Designing a small binder for a Synechococcus sensory transduction regulator, one mutation at a time

The target was a sensory transduction regulator from an unclassified Synechococcus, and the binder was a 93-residue minibinder. Every structure and every effect described here was computed, resting on a structure prediction model's judgement of the interface; nothing was measured in a laboratory.

The target sequence, possibly one domain of the protein, was: MEFTLEQLSPDNVTSLFDGAFYKAETNRVCNQDDQTDVAVTTTVWSDGRPVQVYASPTDQVFVFRYSANYGEAAEAQVLRACNLIDEFPVHARAEKDEGGAWVITFIYKHIVPEGVGLGAREIVGVFRVFEKLLTAHMQNFHALVMQAE

The starting binder was: GRKFLEEAIEYLEKFLKGLKEDELEVFAPIPAGSGLPPKYRFRHILTRDEVRAIVSSYKERVEEAKKNGDYALGSFYYSVARNLVEGVRPPRR

Here is the predicted structure of the unmutated complex.
């Protein structure tokens, strides 16, 4: 079965990865203070890491994202680490929360032309490659930040 | 270094001993560059057994990395477990 990006709803993505024997769930994005929901998305669990998996038809991408609370670190070291691990095809971005702690996001965007269908084996296969790259990128990121200490 | 990982292991052990709820709300961080304020989270529902399995597995990996003197690897393993632990909503009362 093939899916266009428009057909890759959160539930369809969840079913696709469940069929590949991943722990997958359709989950909420919510305001923690008042539990107001702003969106629904899919999470695929990779070795205890909740990876967000979603389609953006507007941007013509299928996306894998994992975010980690990194805590406090010198901004120069965090930004340098993000730049140095920016190799094919997983990127790292950093954002500071209100308390001054860093959140680091590792991102892969798979480009899908308009009207093109994606098969389950292709999507899962790319995700398996992403899992390996994510592990390597996270280890490199931590090593780079710790070198400054 | 070594002291940081020793403290990390103790922190994870304390969490595991205090883990009692059958199901837990776990709030994961929102991606950097999302445009959403930091107070938004991905909300997950996990069983106690699922949380225990993940945290225990990574604690063991932190222990092994510490033993081998691989402090960057240990810090990486700890960050995965810490993300889960720090996302768990405390019982309301």
């Amino acid at each position: 079965m093939e899916f266009t990006l428009e057909q890759l709803s959160p539930d369809n993505v969840t079913s696709l990865f469940d069929g590949a024997f991943y722990k997958a769930e359709t989950n909420r994005v919510c305001n923690q203070d008042d539990q107001t929901d702003v969106a629904v998305t899919t999470t695929v669990w990779s070795d205890g890491r909740p990876v967000q998996v979603y389609a953006s038809p507007t941007d013509q991408v299928f996306v894998f994202r994992y975010s980690a609370n990194y805590g406090e670190a010198a901004e120069a070291q965090v930004l340098r680490a993000c730049n140095l691990i920016d190799e094919f095809p997983v990127h790292a971005r950093a954002e500071k929360d209100e308390g001054g702690a860093w959140v680091i996001t590792f991102i892969y965007k798979h480009i899908v032309p308009e009207g093109v269908g994606l098969g389950a084996r292709e999507i899962v296969g790319v995700f398996r490659v992403f899992e390996k790259l994510l592990t390597a990128h996270m280890q490199n990121f931590h090593a780079l930040v710790m070198q400054a200490e | 270094g070594r002291k940081f990982l020793e403290e990390a292991i103790e922190y994870l052990e304390k969490f595991l001993k205090g883990l009692k709820e059958d199901e837990l709300e776990v709030f994961a961080p929102i991606p950097a560059g999302s445009g959403l304020p930091p107070k938004y989270r991905f909300r997950h529902i996990l069983t106690r057994d699922e949380v225990r399995a993940i945290v225990s597995s990574y604690k063991e990996r932190v222990e092994e990395a510490k033993k081998n003197g691989d402090y960057a690897l240990g810090s990486f393993y700890y960050s995965v477990a810490r993300n889960l632990v720090e996302g768990v909503r405390p019982p309301r009362r």

In the starting model, the binder's second strand lay along a target strand. Lys39, Arg41 and Arg43 of the binder made backbone hydrogen bonds with Gln32, Cys30 and Arg28 of the target. The binder's second helix offered Glu50 to target Lys23, and Tyr58 and Arg61 to target Asp47. Its third helix placed Leu73 and Phe76 against a target helix around Gln139, while Asn83 reached the backbone of target Ser67 and Asn69.

The first design carried K39R, on the binder's loop just before strand 2. Lys39 had packed against target Asn31 and shared a backbone hydrogen bond with target Gln32. No clear change was predicted, and the starting design stayed the best design so far. Arg39 kept the backbone bond but lost the packing on Asn31. Both side chains are long and positively charged, which probably explains the small effect.

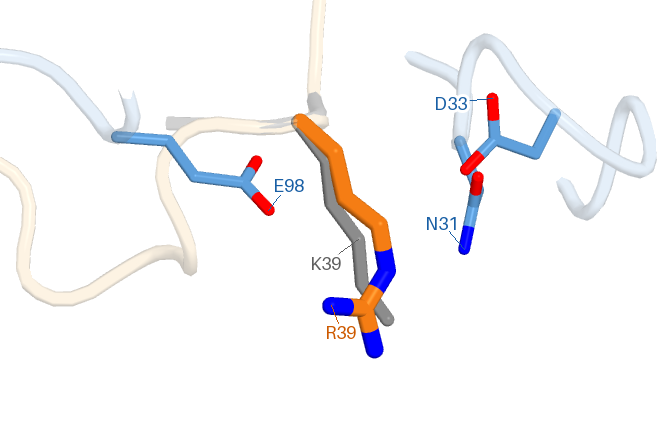
Close-up of K39R, with the old side chain in gray, the new one in orange, and target residues Asn31, Asp33 and Glu98 in blue. These views use one predicted model apiece and draw its polar contacts as dashes; only those that persist from model to model count as bonds in the text.

H44K came next, made in the starting design. His44, on binder strand 2, had hydrogen-bonded to target Glu25 and packed against Asn27, Thr43 and Trp45. The mutation was computed to be strongly unfavorable and was dropped. Lys44 still met Glu25 and Trp45, but it also lay against target Lys23, and nearby Lys39 lost its contacts with Asn31 and Gln32. Placing one positive charge beside another is a likely part of the cost.

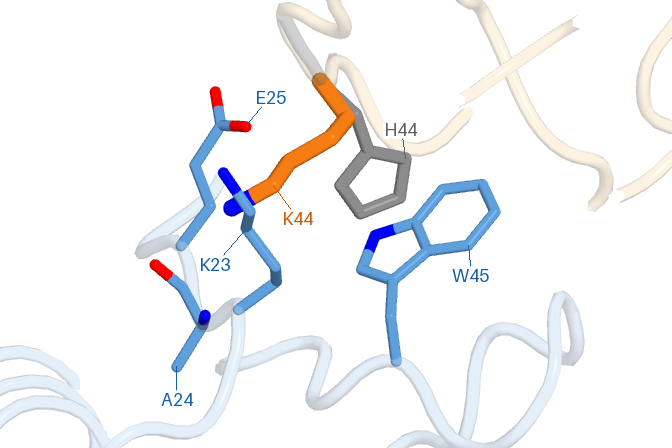
Close-up of H44K, with the old binder laid onto the new pose and target residues Lys23, Ala24, Glu25 and Trp45 shown.

R82N was then tried on the starting design. Arg82, on binder helix 3, had made only light contact with target Tyr70 and Gly71. A large predicted loss followed, and Arg82 was kept. The model could not place the mutated binder with confidence, so there were no new contacts to read. Asparagine is shorter and uncharged, but the slight contacts of Arg82 do not explain so large an effect.

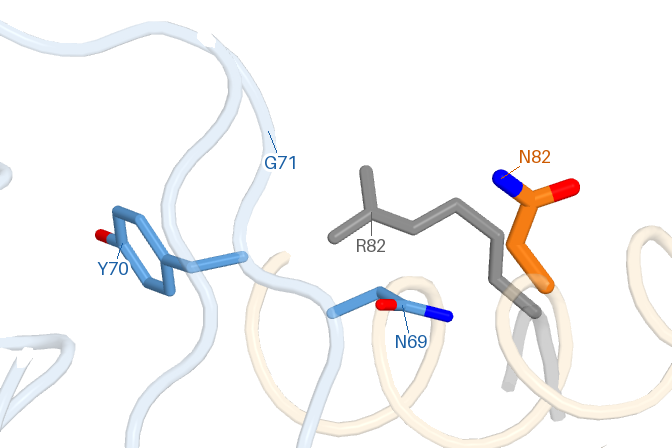
Close-up of R82N, with the variant laid onto the earlier design's pose and target residues Asn69, Tyr70 and Gly71 shown.

E50M, again in the starting design, changed binder helix 2, where Glu50 had formed a salt bridge with target Lys23. This too was computed to be highly unfavorable, and the starting design remained the best design so far. No reliable pose emerged. Methionine has no charge to offer the lysine, so losing the salt bridge probably mattered.

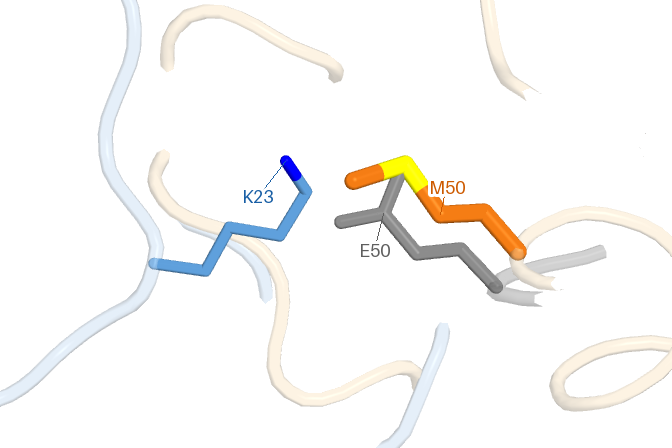
Close-up of E50M, with the variant laid onto the earlier design's pose and target residue Lys23 shown.

The next design joined A32V + V80K. Ala32, on a binder loop, had packed against target Glu95; Val80, on helix 3, had packed against target Arg49. Together they brought a large predicted loss, and neither was kept. The binding pose was uncertain. Lys80 would probably have put a positive charge near that of Arg49, though the pair cannot show which mutation did the harm.

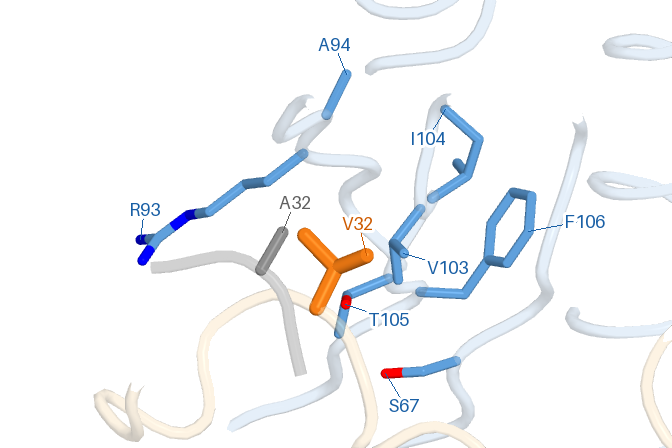
Close-up of A32V, with the variant laid onto the earlier design's pose and target residues Ser67, Arg93, Ala94, Val103, Ile104, Thr105 and Phe106 shown.

K39N + A72P returned to the Lys39 position, with its backbone bond to target Gln32, and added a change on binder helix 3, where Ala72 had packed against target Ala143. The pair was computed to be far from favorable, and the starting design still led. Again no trustworthy pose was found. Proline tends to disturb a helix, which makes A72P a plausible culprit, but this design did not separate the two.

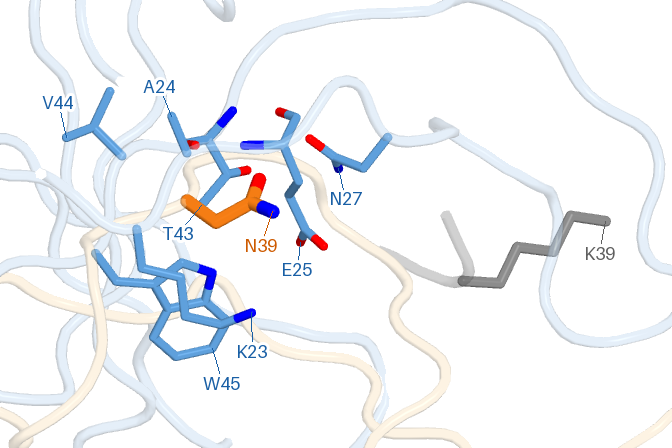
Close-up of K39N, with the variant laid onto the earlier design's pose and target residues Lys23, Ala24, Glu25, Asn27, Thr43, Val44 and Trp45 shown.

P29L + A32L enlarged two binder positions facing the target's strands. Pro29 had packed against target Ser67, and Ala32 against Glu95. The predicted loss was large, and both mutations were set aside. The model gave no dependable contacts for either leucine. Extra bulk may have fitted poorly here, although the effect cannot be assigned to one position.

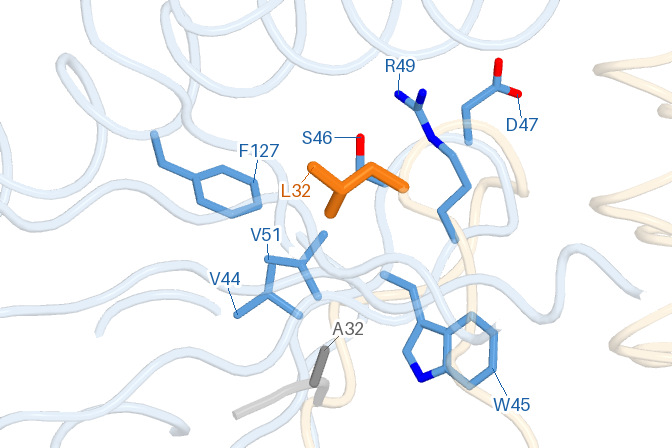
Close-up of A32L, with the variant laid onto the earlier design's pose and target residues Val44, Trp45, Ser46, Asp47, Arg49, Val51 and Phe127 shown.

P31V + E50L paired a loop change with another change at the salt bridge. Pro31 had packed against target Arg65 and Thr105, and Glu50 had paired with Lys23. This was a further large predicted loss, leaving the starting design in place. Val31 moved its packing to target Val103, and Leu50 merely packed against Lys23. An uncharged leucine cannot replace the salt bridge, a likely contributor, though P31V may have contributed too.

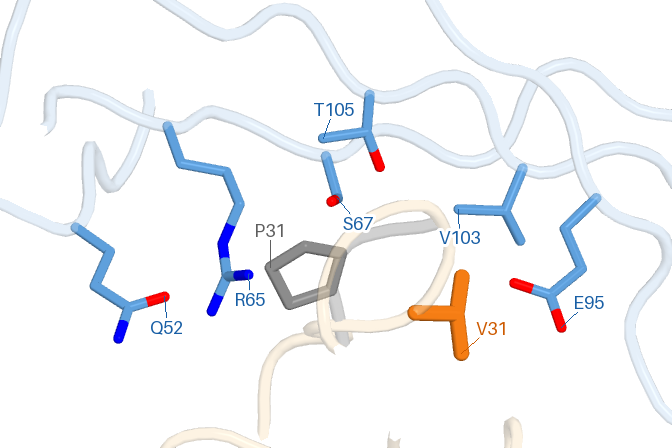
Close-up of P31V, with target residues Gln52, Arg65, Ser67, Glu95, Val103 and Thr105 shown.

F76Y changed the aromatic residue on binder helix 3. In the starting design Phe76 had packed against target Thr135, Met138, Gln139 and His142. The mutation was computed to be favorable and became part of the best design so far. Tyr76 kept its packing on Met138, Gln139 and His142 and gained a hydrogen bond to target Arg49. Keeping the aromatic ring while adding a polar group is the likely reason.

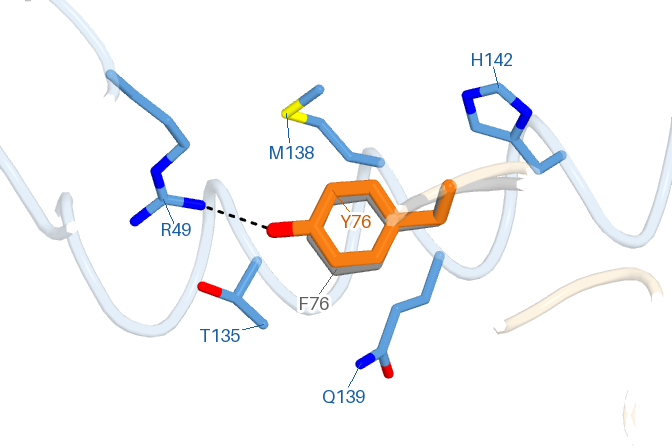
Close-up of F76Y, with target residues Arg49, Thr135, Met138, Gln139 and His142 shown.

P31S was made in the design carrying F76Y, where Pro31 packed against target Arg65. It was predicted to be neither a clear gain nor a clear loss, so Pro31 stayed. Ser31 formed a hydrogen bond to target Glu95 and packed against Thr105, while binder Lys39 gained a salt bridge with target Asp33. The new polar contacts may simply have offset the lost packing.

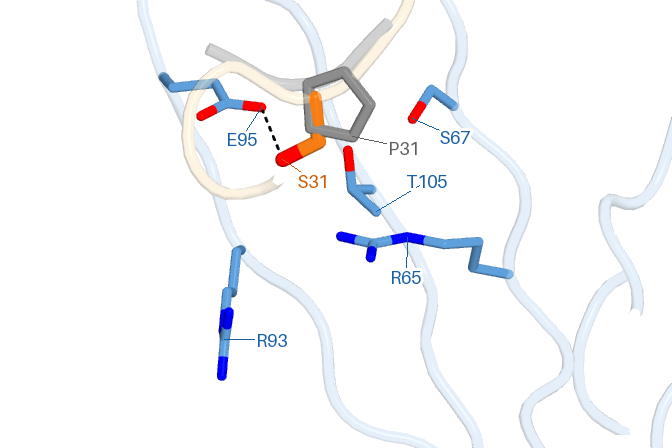
Close-up of P31S, with target residues Arg65, Ser67, Arg93, Glu95 and Thr105 shown.

F27Y + K39N was also built on the F76Y design. Phe27, on binder strand 1, had packed against target Cys30; Lys39 had packed against Asn31 and held its backbone bond with Gln32. The result was a large predicted loss, and neither mutation was carried forward. With no confident placement, the contacts could not say whether tyrosine's added polar group, the shorter Asn39 or their combination was at fault.

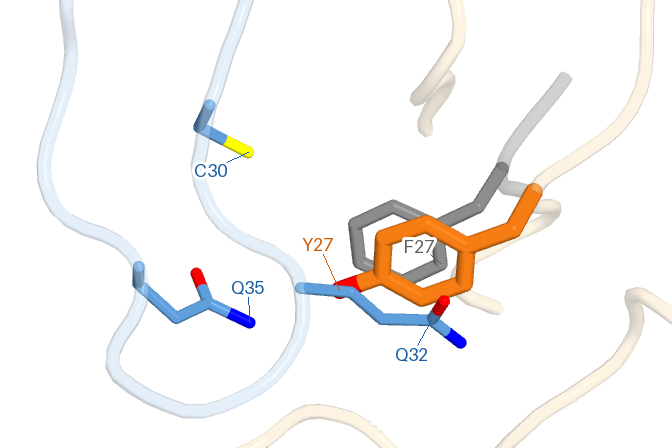
Close-up of F27Y, with the variant laid onto the earlier design's pose and target residues Cys30, Gln32 and Gln35 shown.

F42I replaced a large aromatic side chain on binder strand 2 of the F76Y design. Phe42 had packed against target Val29, Thr41 and Gln52. Here there was a predicted gain, and F42I joined F76Y in the best design so far. Ile42 kept Thr41 and Gln52 and exchanged Val29 for Asn27. Binder Arg43, through its backbone, and His44 both gained hydrogen bonds to Asn27. The smaller side chain probably let the strand settle better.

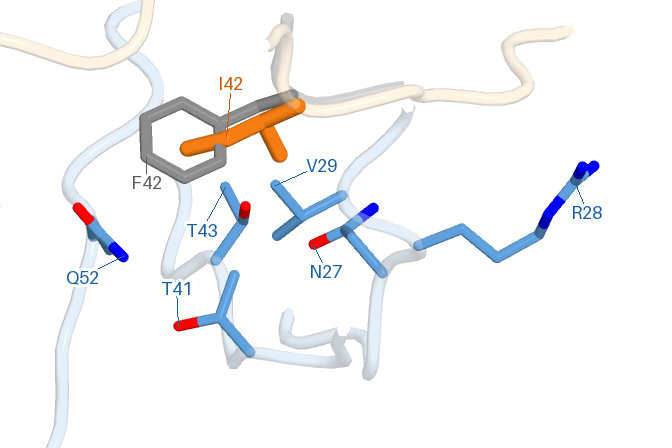
Close-up of F42I, with target residues Asn27, Arg28, Val29, Thr41, Thr43 and Gln52 shown.

P31L + Y58E was tried on this improved design. Pro31 now packed against target Arg65, Ser67 and Thr105, while Tyr58, on binder helix 2, hydrogen-bonded to Asp47 and to its backbone. The pair was computed to be severely unfavorable and was not kept. No clear pose was available. Glu58 would bring a negative charge towards the negative Asp47, a probable problem, but P31L cannot be cleared.

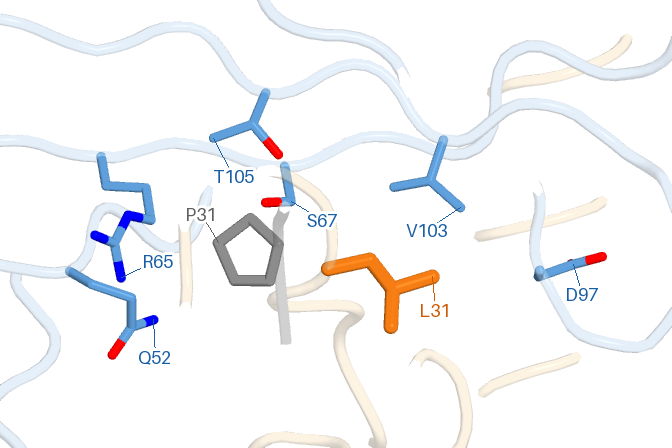
Close-up of P31L, with target residues Gln52, Arg65, Ser67, Asp97, Val103 and Thr105 shown.

A28T + A32S made two small side chains more polar. Ala28 had no steady target contact, and Ala32 only brushed target Arg65 and Glu95. Together they gave a predicted gain, and both entered the best design so far. Thr28 lightly touched target Pro50, the backbone of Ser32 hydrogen-bonded to Glu95, and binder Leu84 packed against Trp45. The new backbone bond may have helped, but the gain belongs to the pair.

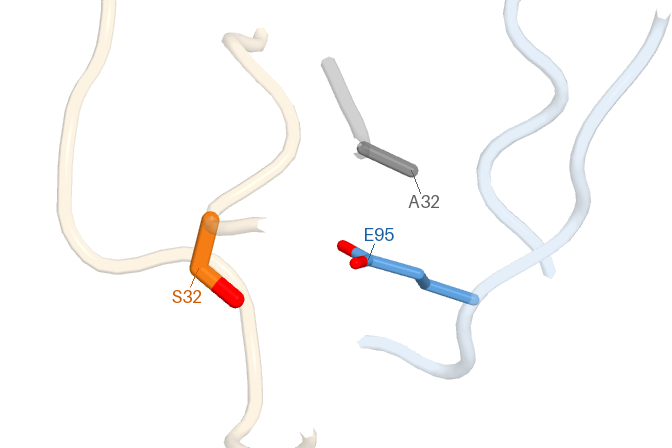
Close-up of A32S, with the old binder laid onto the new pose and target residue Glu95 shown.

E50Q + Y76V altered two polar partners in that design: Glu50, in its salt bridge with target Lys23, and Tyr76, with its hydrogen bond to Arg49. A predicted loss followed, plain but not among the largest, and both original residues stayed. Gln50 only grazed Lys23, and Val76 kept packing on Met138 and Gln139 but lost Arg49 and His142. Losing a charge and a polar aromatic group probably weakened the predicted interface, in shares that cannot be divided.

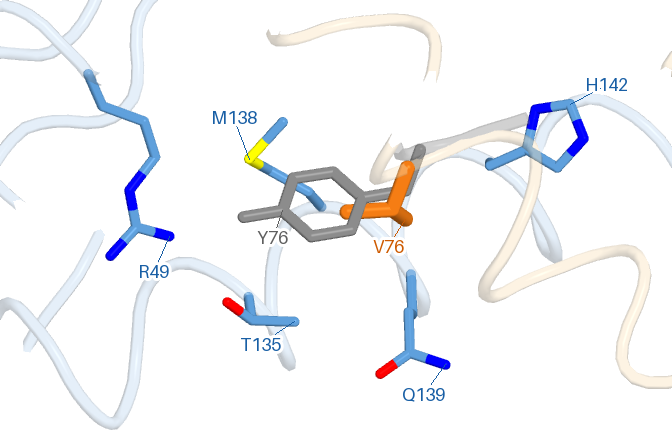
Close-up of Y76V, with target residues Arg49, Thr135, Met138, Gln139 and His142 shown.

S34H + A72Y was made in the same best design. Ser34 had lightly touched target Glu95, and Ala72 had packed against Ala143. The computed effect was close to neutral, so neither mutation was adopted. His34 found no steady contact, whereas Tyr72 packed against Ala143, Met146 and Gln147. The contacts do not explain why this wider packing brought no clear gain.

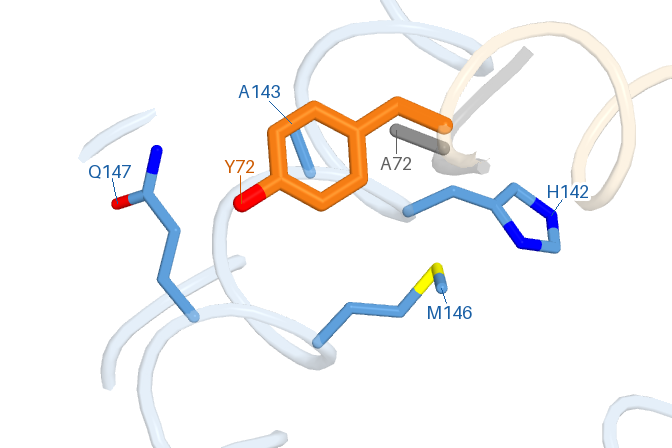
Close-up of A72Y, with target residues His142, Ala143, Met146 and Gln147 shown.

K17A + K39N combined a helix 1 residue without steady target contact, Lys17, with Lys39, which still shared its backbone bond with target Gln32. Little difference was predicted, and the best design so far was left unchanged. Ala17 also made no steady contact. Asn39 kept the backbone bond and added a hydrogen bond to target Asn31, so retaining the backbone link may explain the tolerance.

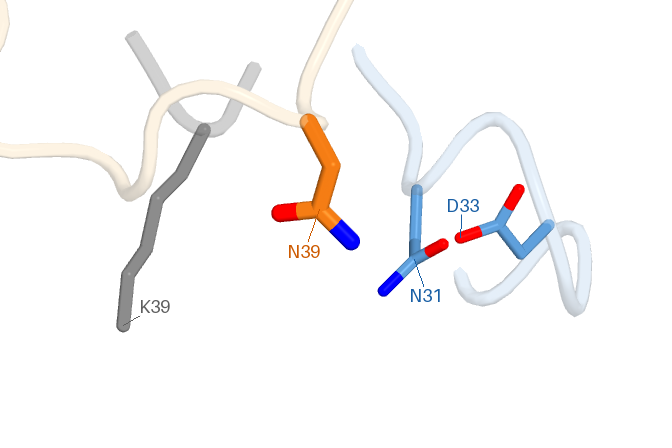
Close-up of K39N, with the old binder laid onto the new pose and target residues Asn31 and Asp33 shown.

The overall best was therefore the design carrying A28T + A32S + F42I + F76Y, a large predicted gain over the start: GRKFLEEAIEYLEKFLKGLKEDELEVFTPIPSGSGLPPKYRIRHILTRDEVRAIVSSYKERVEEAKKNGDYALGSYYYSVARNLVEGVRPPRR

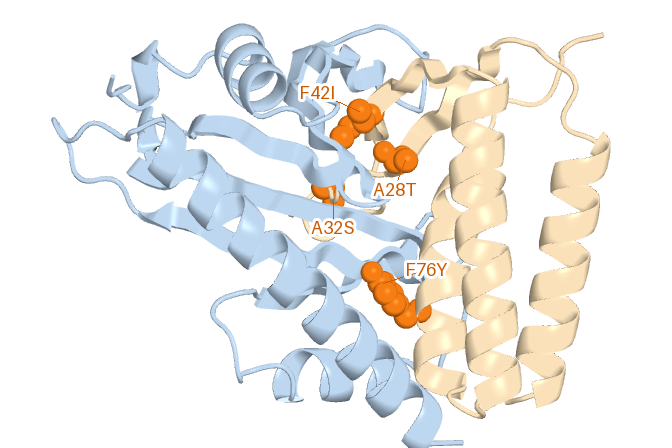
The whole final complex, with the target in pale blue, the binder in pale orange, and the side chains that differ from the start as orange spheres.

What, then, did this target seem to want? The predictions favored a binder strand paired with target residues 28 to 32, with a medium-sized greasy side chain such as Ile42 facing Thr41 and Gln52. They favored histidine over lysine at position 44, near Lys23 and Glu25. At position 50 they favored a negative charge for Lys23: methionine alone was costly, and leucine and glutamine appeared only in losing pairs. At position 76 an aromatic ring with a polar group suited Met138, Gln139, His142 and Arg49. Arg82 was worth keeping, though its contacts did not fully show why.

Position 39 was more forgiving. Arginine was neutral, and asparagine was neutral beside K17A, so its two large losses probably owed much to its partners or to the combinations. Position 31 accepted serine without clear change, while valine and leucine were seen only in losing pairs. Serine at position 32 came with a gain, shared with A28T; valine and leucine there came with losses, also shared. Tyr58 is best left facing Asp47, and proline is best avoided at position 72, though both cautions rest on paired mutations. In short, the predictions favor matching the target's charges, keeping the strand pairing intact, and being wary of added bulk in the loop near Glu95.